# A nanobody against a DUF721 domain-containing protein

The nanobody covered a mostly helical surface on a DUF721 domain-containing protein from Bacteroidales, where valine, isoleucine and leucine side chains lay among serines and acidic residues. All structures and binding effects described here were computed, and none came from experiment.

Target sequence: MKRTDPEKIGDVLRQTLSNSGLTDRLYETRAINLWPSVVGDEIAALSSRPMIFKRIMTVYVRNAALRQELNMSRSSLVKIINETLGREVITDIRFR

Starting nanobody: EVQLVESGGGLVQAGGSLRLSCVASGITFDSISMAWYRQPPGNERDWVATIFGSFTDYADSVKGRFTVSRDNAKNTLYLQMNSLEPEDTATYYCWDNLRKIWGQGTLVTVSS

This is the structural model for those sequences.
């Protein structure tokens, strides 16, 4: 797929779709890297690096009390992440 | 814009207690995760305590002596410090993890 000028017809459409896929991957990486800022470095150290699949972020947390508190904060965490990035990157977070 | 202002520091005898406050100013006090750090004279800033909702965690050196809490209605984070030791002498800073904002600090001096 290609970009821009002479793609002003069919190629522009194909390149827009390709760029959108790259943009999704970039924002997913940004969301993953934002996790320590959202919860703090100490809490991030008690959790796994997040993974995103089909717009659901998954984080593993062994500490049961922390996992319970994170589960109670799911919608706030989704809102904070998406608003900080200016884009709806994720729709849910699951703590395992 | 959110600003953090610490208060409650001062000179205290070993074994004494102090309560530090950190008042957040701004439209909303919506930070989920906040922390206290301290910087002893001539040293790096060390983590002291973290609060996330009702979850709290502490550095080993302060466990059982310090308690972090917050009052969201007053936009205030607290650090209750009991059984103070000279090694607790430091400038104490409030930290907002998401916004990466430090307060200006409040000096605690513990004399022997």
């Amino acid at each position: 797929m290609k970009r821009t000028d002479p793609e002003k017809i069919g190629d522009v459409l194909r390149q827009t779709l390709s760029n959108s896929g790259l943009t999704d991957r970039l924002y997913e990486t940004r969301a993953i890297n934002l996790w320590p800022s959202v919860v703090g470095d100490e809490i991030a150290a008690l959790s796994s690096r997040p993974m995103i699949f089909k717009r659901i972020m998954t984080v593993y947390v062994r500490n049961a009390a922390l996992r319970q508190e994170l589960n109670m904060s799911r919608s706030s965490l989704v809102k904070i992440i998406n608003e900080t990035l200016g884009r709806e990157v994720i729709t849910d977070i699951r703590f395992r | 814009e959110v600003q953090l202002v610490e208060s409650g520091g001062g000179l205290v005898q070993a074994g004494g207690s102090l309560r530090l406050s950190c008042v957040a100013s701004g439209i909303t006090f919506d930070s989920i995760s906040m922390a206290w750090y301290r910087q002893p004279p001539g040293n790096e800033r060390d983590w002291v305590a973290t609060i996330f909702g009702s979850f709290t965690d502490y550095a080993d050196s302060v466990k059982g002596r310090f308690t972090v809490s917050r009052d969201n209605a007053k936009n205030t984070l607290y650090l209750q410090m009991n059984s103070l030791e000279p090694e607790d002498t430091a400038t104490y800073y409030c930290w907002d993890n998401l916004r990466k904002i430090w307060g200006q600090g409040t000096l605690v001096t513990v004399s022997s």

Residues are numbered sequentially along each chain, without an antibody numbering scheme. Every replacement was in the nanobody and was compared with the parent sequence, meaning the best design up to that point.

## 1. I32→S + F52→Y + F55→P + D57→E

This mutant was a far poorer predicted binder. In CDR2 of the parent, F52 lay against target I43, E69 and L70, and F55 against target I43, L46, A65 and L66, while I32 and D57 only grazed the surface. The mutant could not be placed reliably. Losing the F55 ring was a plausible cause, but the replacements could not be separated.

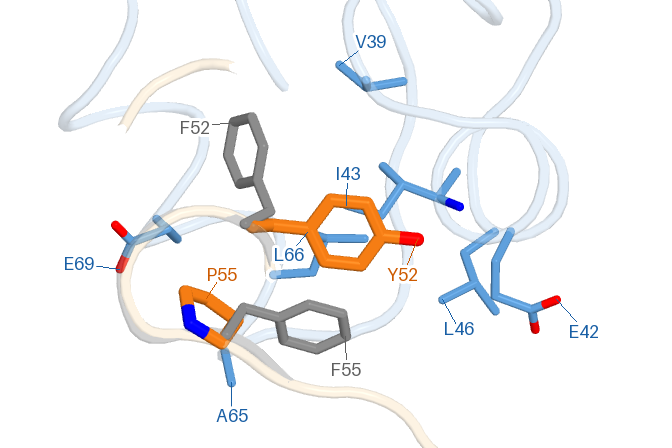
F52→Y and F55→P laid onto the parent's pose near target I43, L46, L66 and E69, with old side chains gray, new ones orange and target residues blue. Throughout, dashed lines are the polar contacts of just the one model drawn; some don't hold up in repeat predictions, and the text doesn't count them.

## 2. F55→Y

Tyrosine was predicted to be harmless but no improvement, so phenylalanine stayed. The new ring still touched target I43 and L66, exchanging L46 and A65 for E69. The site apparently tolerated a hydroxyl on an aromatic ring.

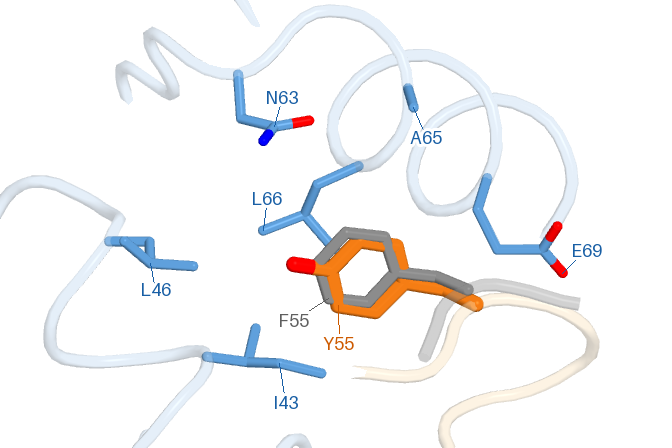
F55→Y beside target I43, L46, L66 and E69.

## 3. I32→L + F55→V

The pair came out far behind in the prediction, with no dependable pose. I32, in CDR1, had only brushed target S76 and I80, whereas F55 had covered a hydrophobic patch. Valine's shorter reach therefore seemed the likelier problem, although this mutant did not isolate it.

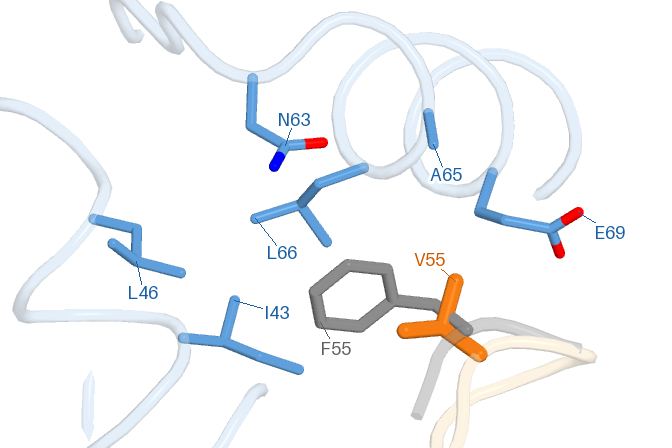
F55→V near target I43, L46, A65 and L66.

## 4. G53→I + F55→L + N97→F + L98→S

The calculation strongly disfavored this combination and gave no trustworthy complex. It added bulk at G53, next to target E69, and at N97, against target G40. It also removed the F55 ring and the hydrophobic side chain with which L98 met target I80. Any of these could have contributed.

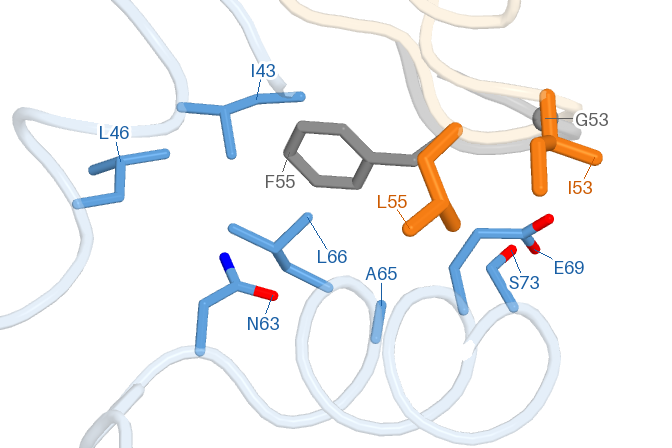
F55→L and G53→I laid onto the parent's pose near target I43, L66, E69 and S73.

## 5. L98→D

This single CDR3 replacement was predicted to be very harmful. Leucine had rested on target I80, and with aspartate no convincing pose emerged. A carboxylate is costly to strip of water, and an isoleucine neighbor would probably have offered nothing in return.

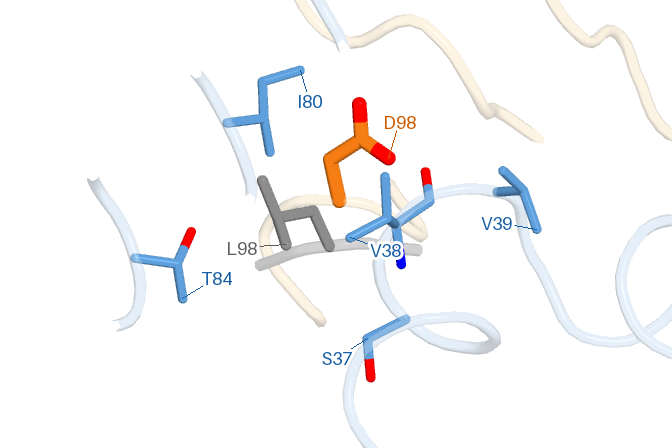
L98→D laid onto the parent's pose near target V38, I80 and T84.

## 6. I32→P

The proline mutant was a better predicted binder and became the parent sequence. Where isoleucine had skimmed the target, proline settled against target I80. In CDR3, K100 gained a hydrogen bond to target S37, while N97 left target G40. Proline restricts the backbone and may have held CDR1 in a suitable shape.

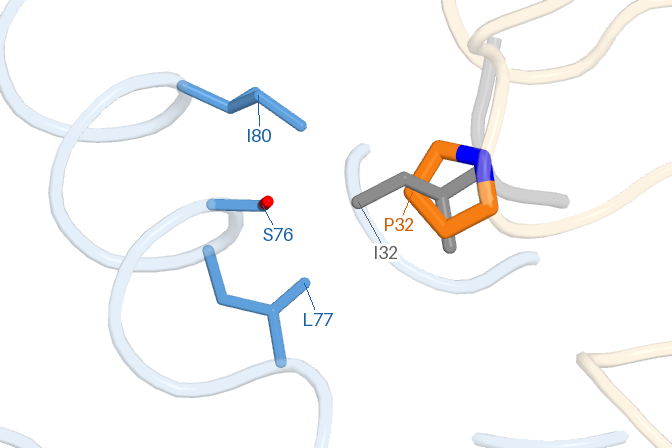
I32→P beside target S76, L77 and I80.

## 7. N97→L

Leucine was far inferior by the score. In this parent, N97 made hydrogen bonds to the backbone of target S37 and V38. Leucine leaned on target S37 and G40, but its side chain could form no such bonds, and K100 also lost its hold on target S37. This stretch of target backbone seemed to prefer a polar partner.

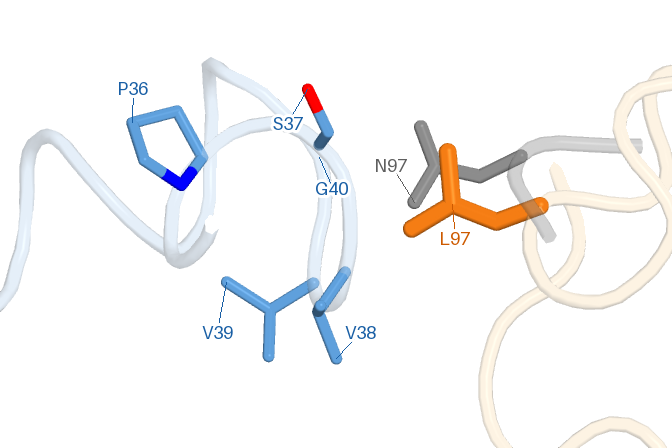
N97→L beside target S37, V38 and G40.

## 8. F55→I

This replacement came out behind in the prediction. Isoleucine kept target L66 but traded L46 for E69. Nanobody W47 and T50 gained hydrogen bonds to target E42, yet T50 lost target I43, F52 lost S73 and N97 lost its bond to S37. A branched aliphatic side chain was apparently an incomplete substitute for a flat ring.

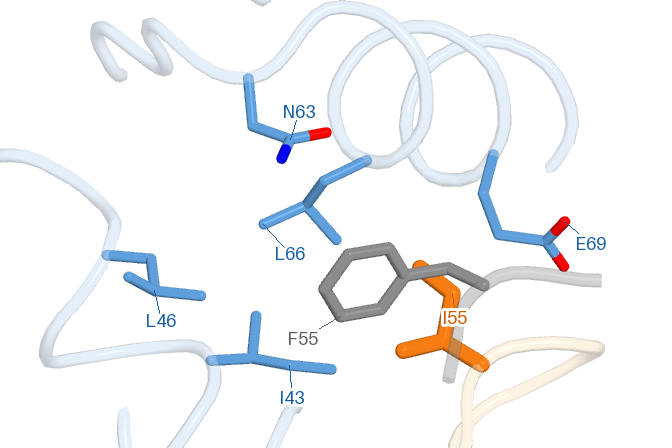
F55→I near target L46, L66 and E69.

## 9. F52→R

Arginine was strongly disfavored by the calculation, which found no reliable pose. F52 had sat against target I43, E69, L70 and S73. Although the glutamate offered a possible salt bridge, the hydrophobic residues around it probably made this a poor place for a long, charged side chain.

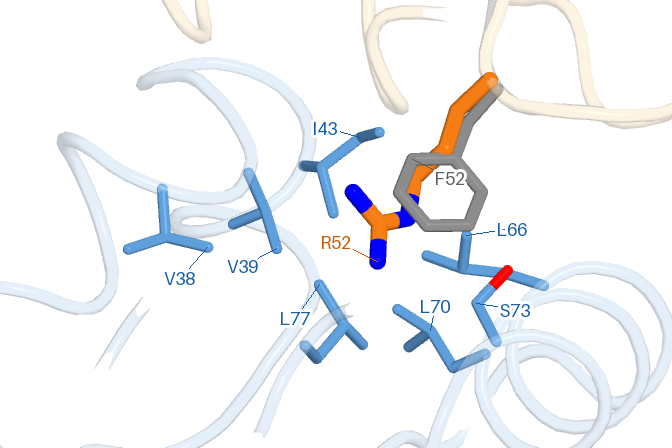
F52→R laid onto the parent's pose near target V39, I43, L70 and S73.

## 10. F52→L + D57→G

Together these were predicted to be helpful, and both were carried forward. Leucine kept target I43 and L70, gave up E69 and S73, and reached V39, making its contacts wholly hydrophobic. Glycine made no lasting contact where aspartate had grazed target L46.

In CDR1, P32 gained target V38 and L77, and S33 bonded to the V38 backbone, while N97 and K100 lost their hydrogen bonds to the target backbone. A snugger fit at position 52 or the removal of an acid from near an acidic surface could each have explained the gain.

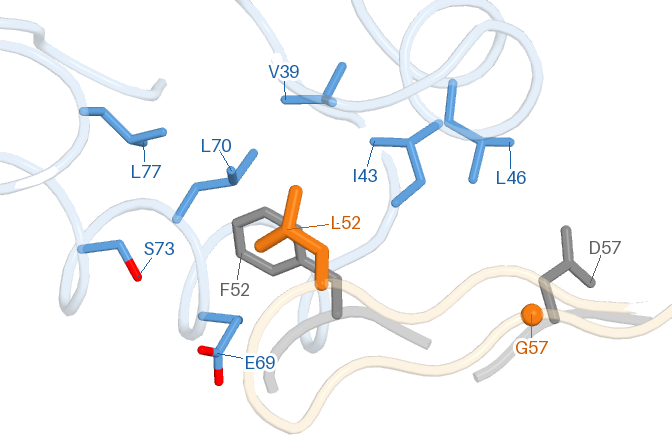
F52→L and D57→G near target V39, I43, L46 and L70.

## 11. R99→H

The prediction was essentially unchanged, and arginine stayed. Neither side chain held a steady contact with the target from this CDR3 position. Elsewhere, F55 gained target A65, and S33 lost hydrogen bonds to the backbone of target V38 and G40.

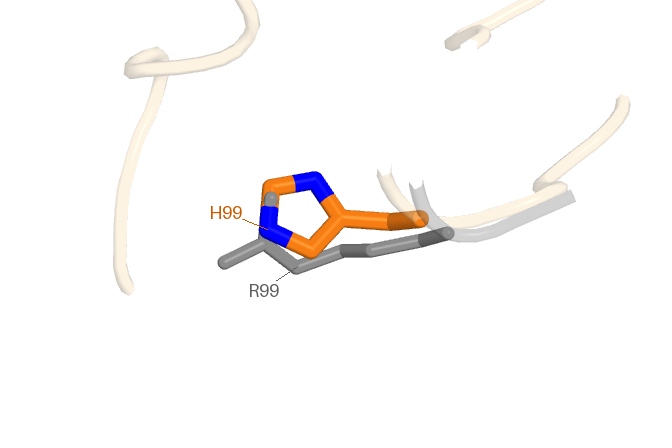
R99→H, with no target residue close enough to be drawn.

## 12. P32→I

Restoring isoleucine gave a poorer predicted binder. It touched target L77 and I80, as proline had, but missed V38, and neighboring S33 lost its bonds to the backbone of target V38 and G40. Similar S33 losses had been harmless in mutant 11, so the V38 contact or the loop's shape may have mattered more.

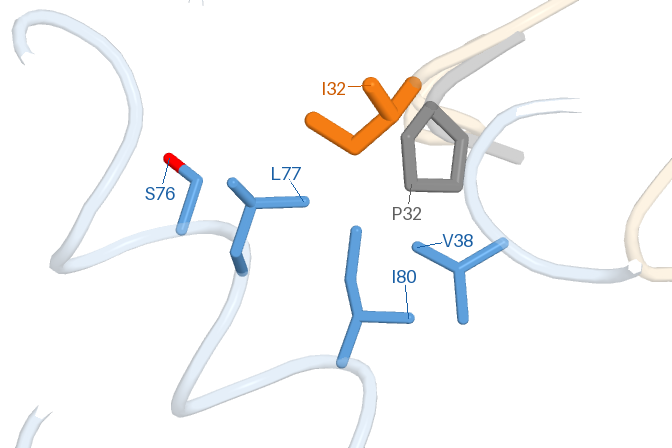
P32→I beside target V38, L77 and I80.

## 13. S33→R + F55→Y

This mutant fell far behind in the prediction. Serine had made hydrogen bonds to the backbone of target V38, V39 and G40. Arginine kept only the V39 bond, though it added a salt bridge to target E42. P32 slid from target V38 and L77 toward S76, and framework Y37 lost a hydrogen bond to target E42 as T50 gained one.

Y55 kept the parent's contacts and had been harmless in mutant 2. That suggested, without proving, that arginine was too bulky for position 33.

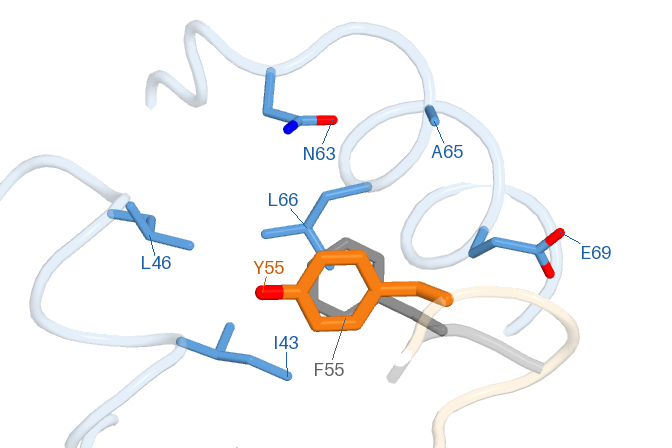
F55→Y beside target I43, L66 and E69.

## 14. F55→V

On its own, valine was predicted to be very harmful. The ring had spanned target I43, L66 and E69, and without it the complex could not be modelled with confidence. This supported the suspicion from mutant 3 that valine was too small for the patch.

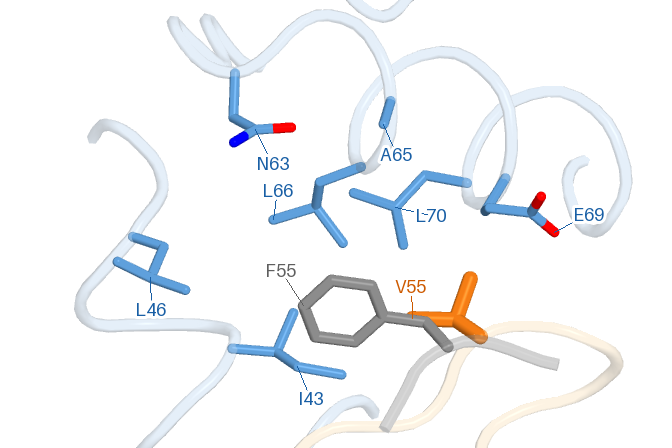
F55→V near target I43, L66 and E69.

## 15. P32→I + G57→K + N97→Q + R99→S

This combination was superior by the score, and all its replacements entered the parent sequence. K57 formed a salt bridge with target E42, where glycine had offered nothing. N97 had simply rested on target G40, whereas the longer glutamine also touched S37 and V39 and bonded to the S37 backbone. K100 regained its own bond to that backbone.

S99 stayed clear of the target, I32 again missed target V38, and S33 lost some of its hold. Since P32→I alone had been disfavored, K57 and Q97 were the likelier sources of the gain, but neither was tested separately.

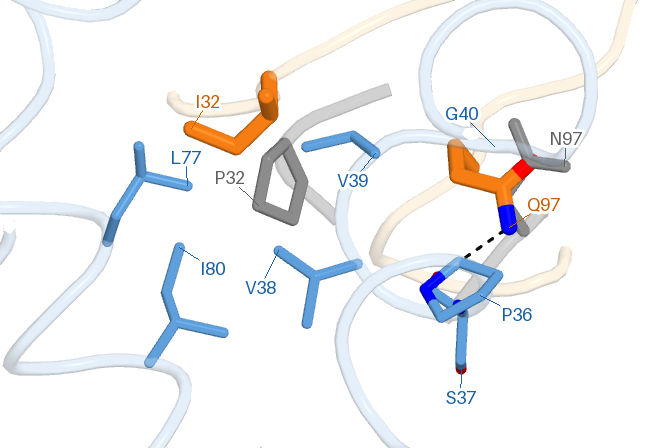
N97→Q and P32→I near target S37, V39, G40, L77 and I80.

## 16. S99→H

Histidine was favored by the calculation and was kept. Like serine, it made no steady target contact. S33 and L52 gained packing against target V39 and F55 gained E69, while L52 left E69 and Q97 lost V39 and its bond to the S37 backbone. These shifts did not clearly explain the improvement, particularly as histidine had made no difference when it replaced arginine.

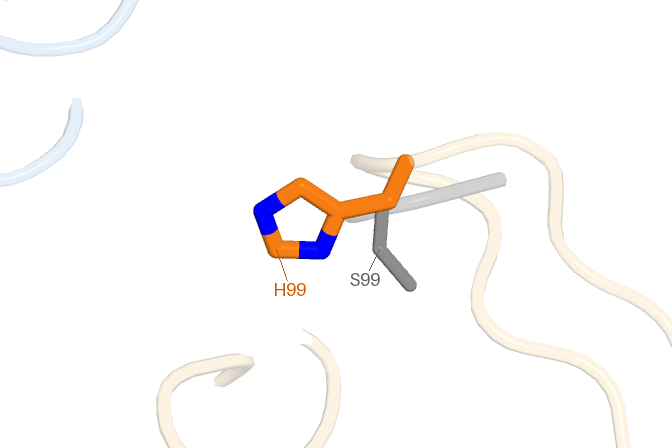
S99→H, with the old binder laid onto the new pose and no target residue close enough to be drawn.

## The resulting design

Mutant 16 was the best overall and a far better predicted binder than the starting nanobody, with a confidently modelled interface. Its net replacements were F52→L + D57→K + N97→Q + R99→H.

Final nanobody: EVQLVESGGGLVQAGGSLRLSCVASGITFDSISMAWYRQPPGNERDWVATILGSFTKYADSVKGRFTVSRDNAKNTLYLQMNSLEPEDTATYYCWDQLHKIWGQGTLVTVSS

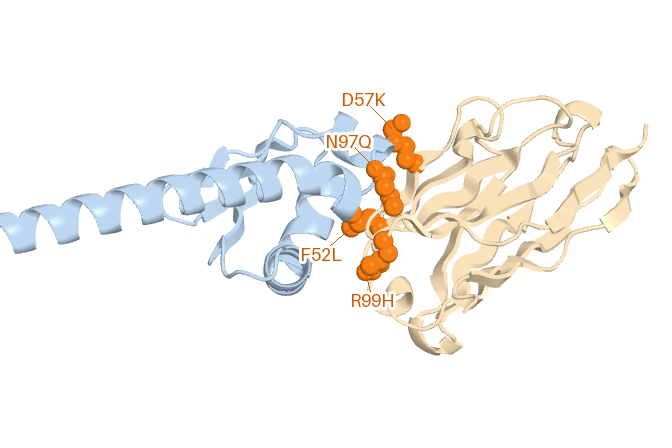
The whole final complex, with the target pale blue, the nanobody pale orange and side chains that differ from the start as orange spheres.

## What the predictions favored

The predictions favored hydrophobic side chains at the main packing sites. Nanobody position 55 needed an aromatic ring over target I43, L46 and L66. Leucine suited position 52, against target V39, I43 and L70, and position 98, against target V38 and I80. Position 32 covered target L77 and I80, with proline ahead in direct comparisons, although the best design carried isoleucine.

Around these, the favored design placed polar groups. A small serine at 33 bonded to the target V39 backbone, S54 to target E69 and Q97 to target D41, while K57 paired with target E42. The calculations argued against valine or isoleucine at 55, arginine at 52, aspartate at 98, leucine at 97 and, less certainly, arginine at 33.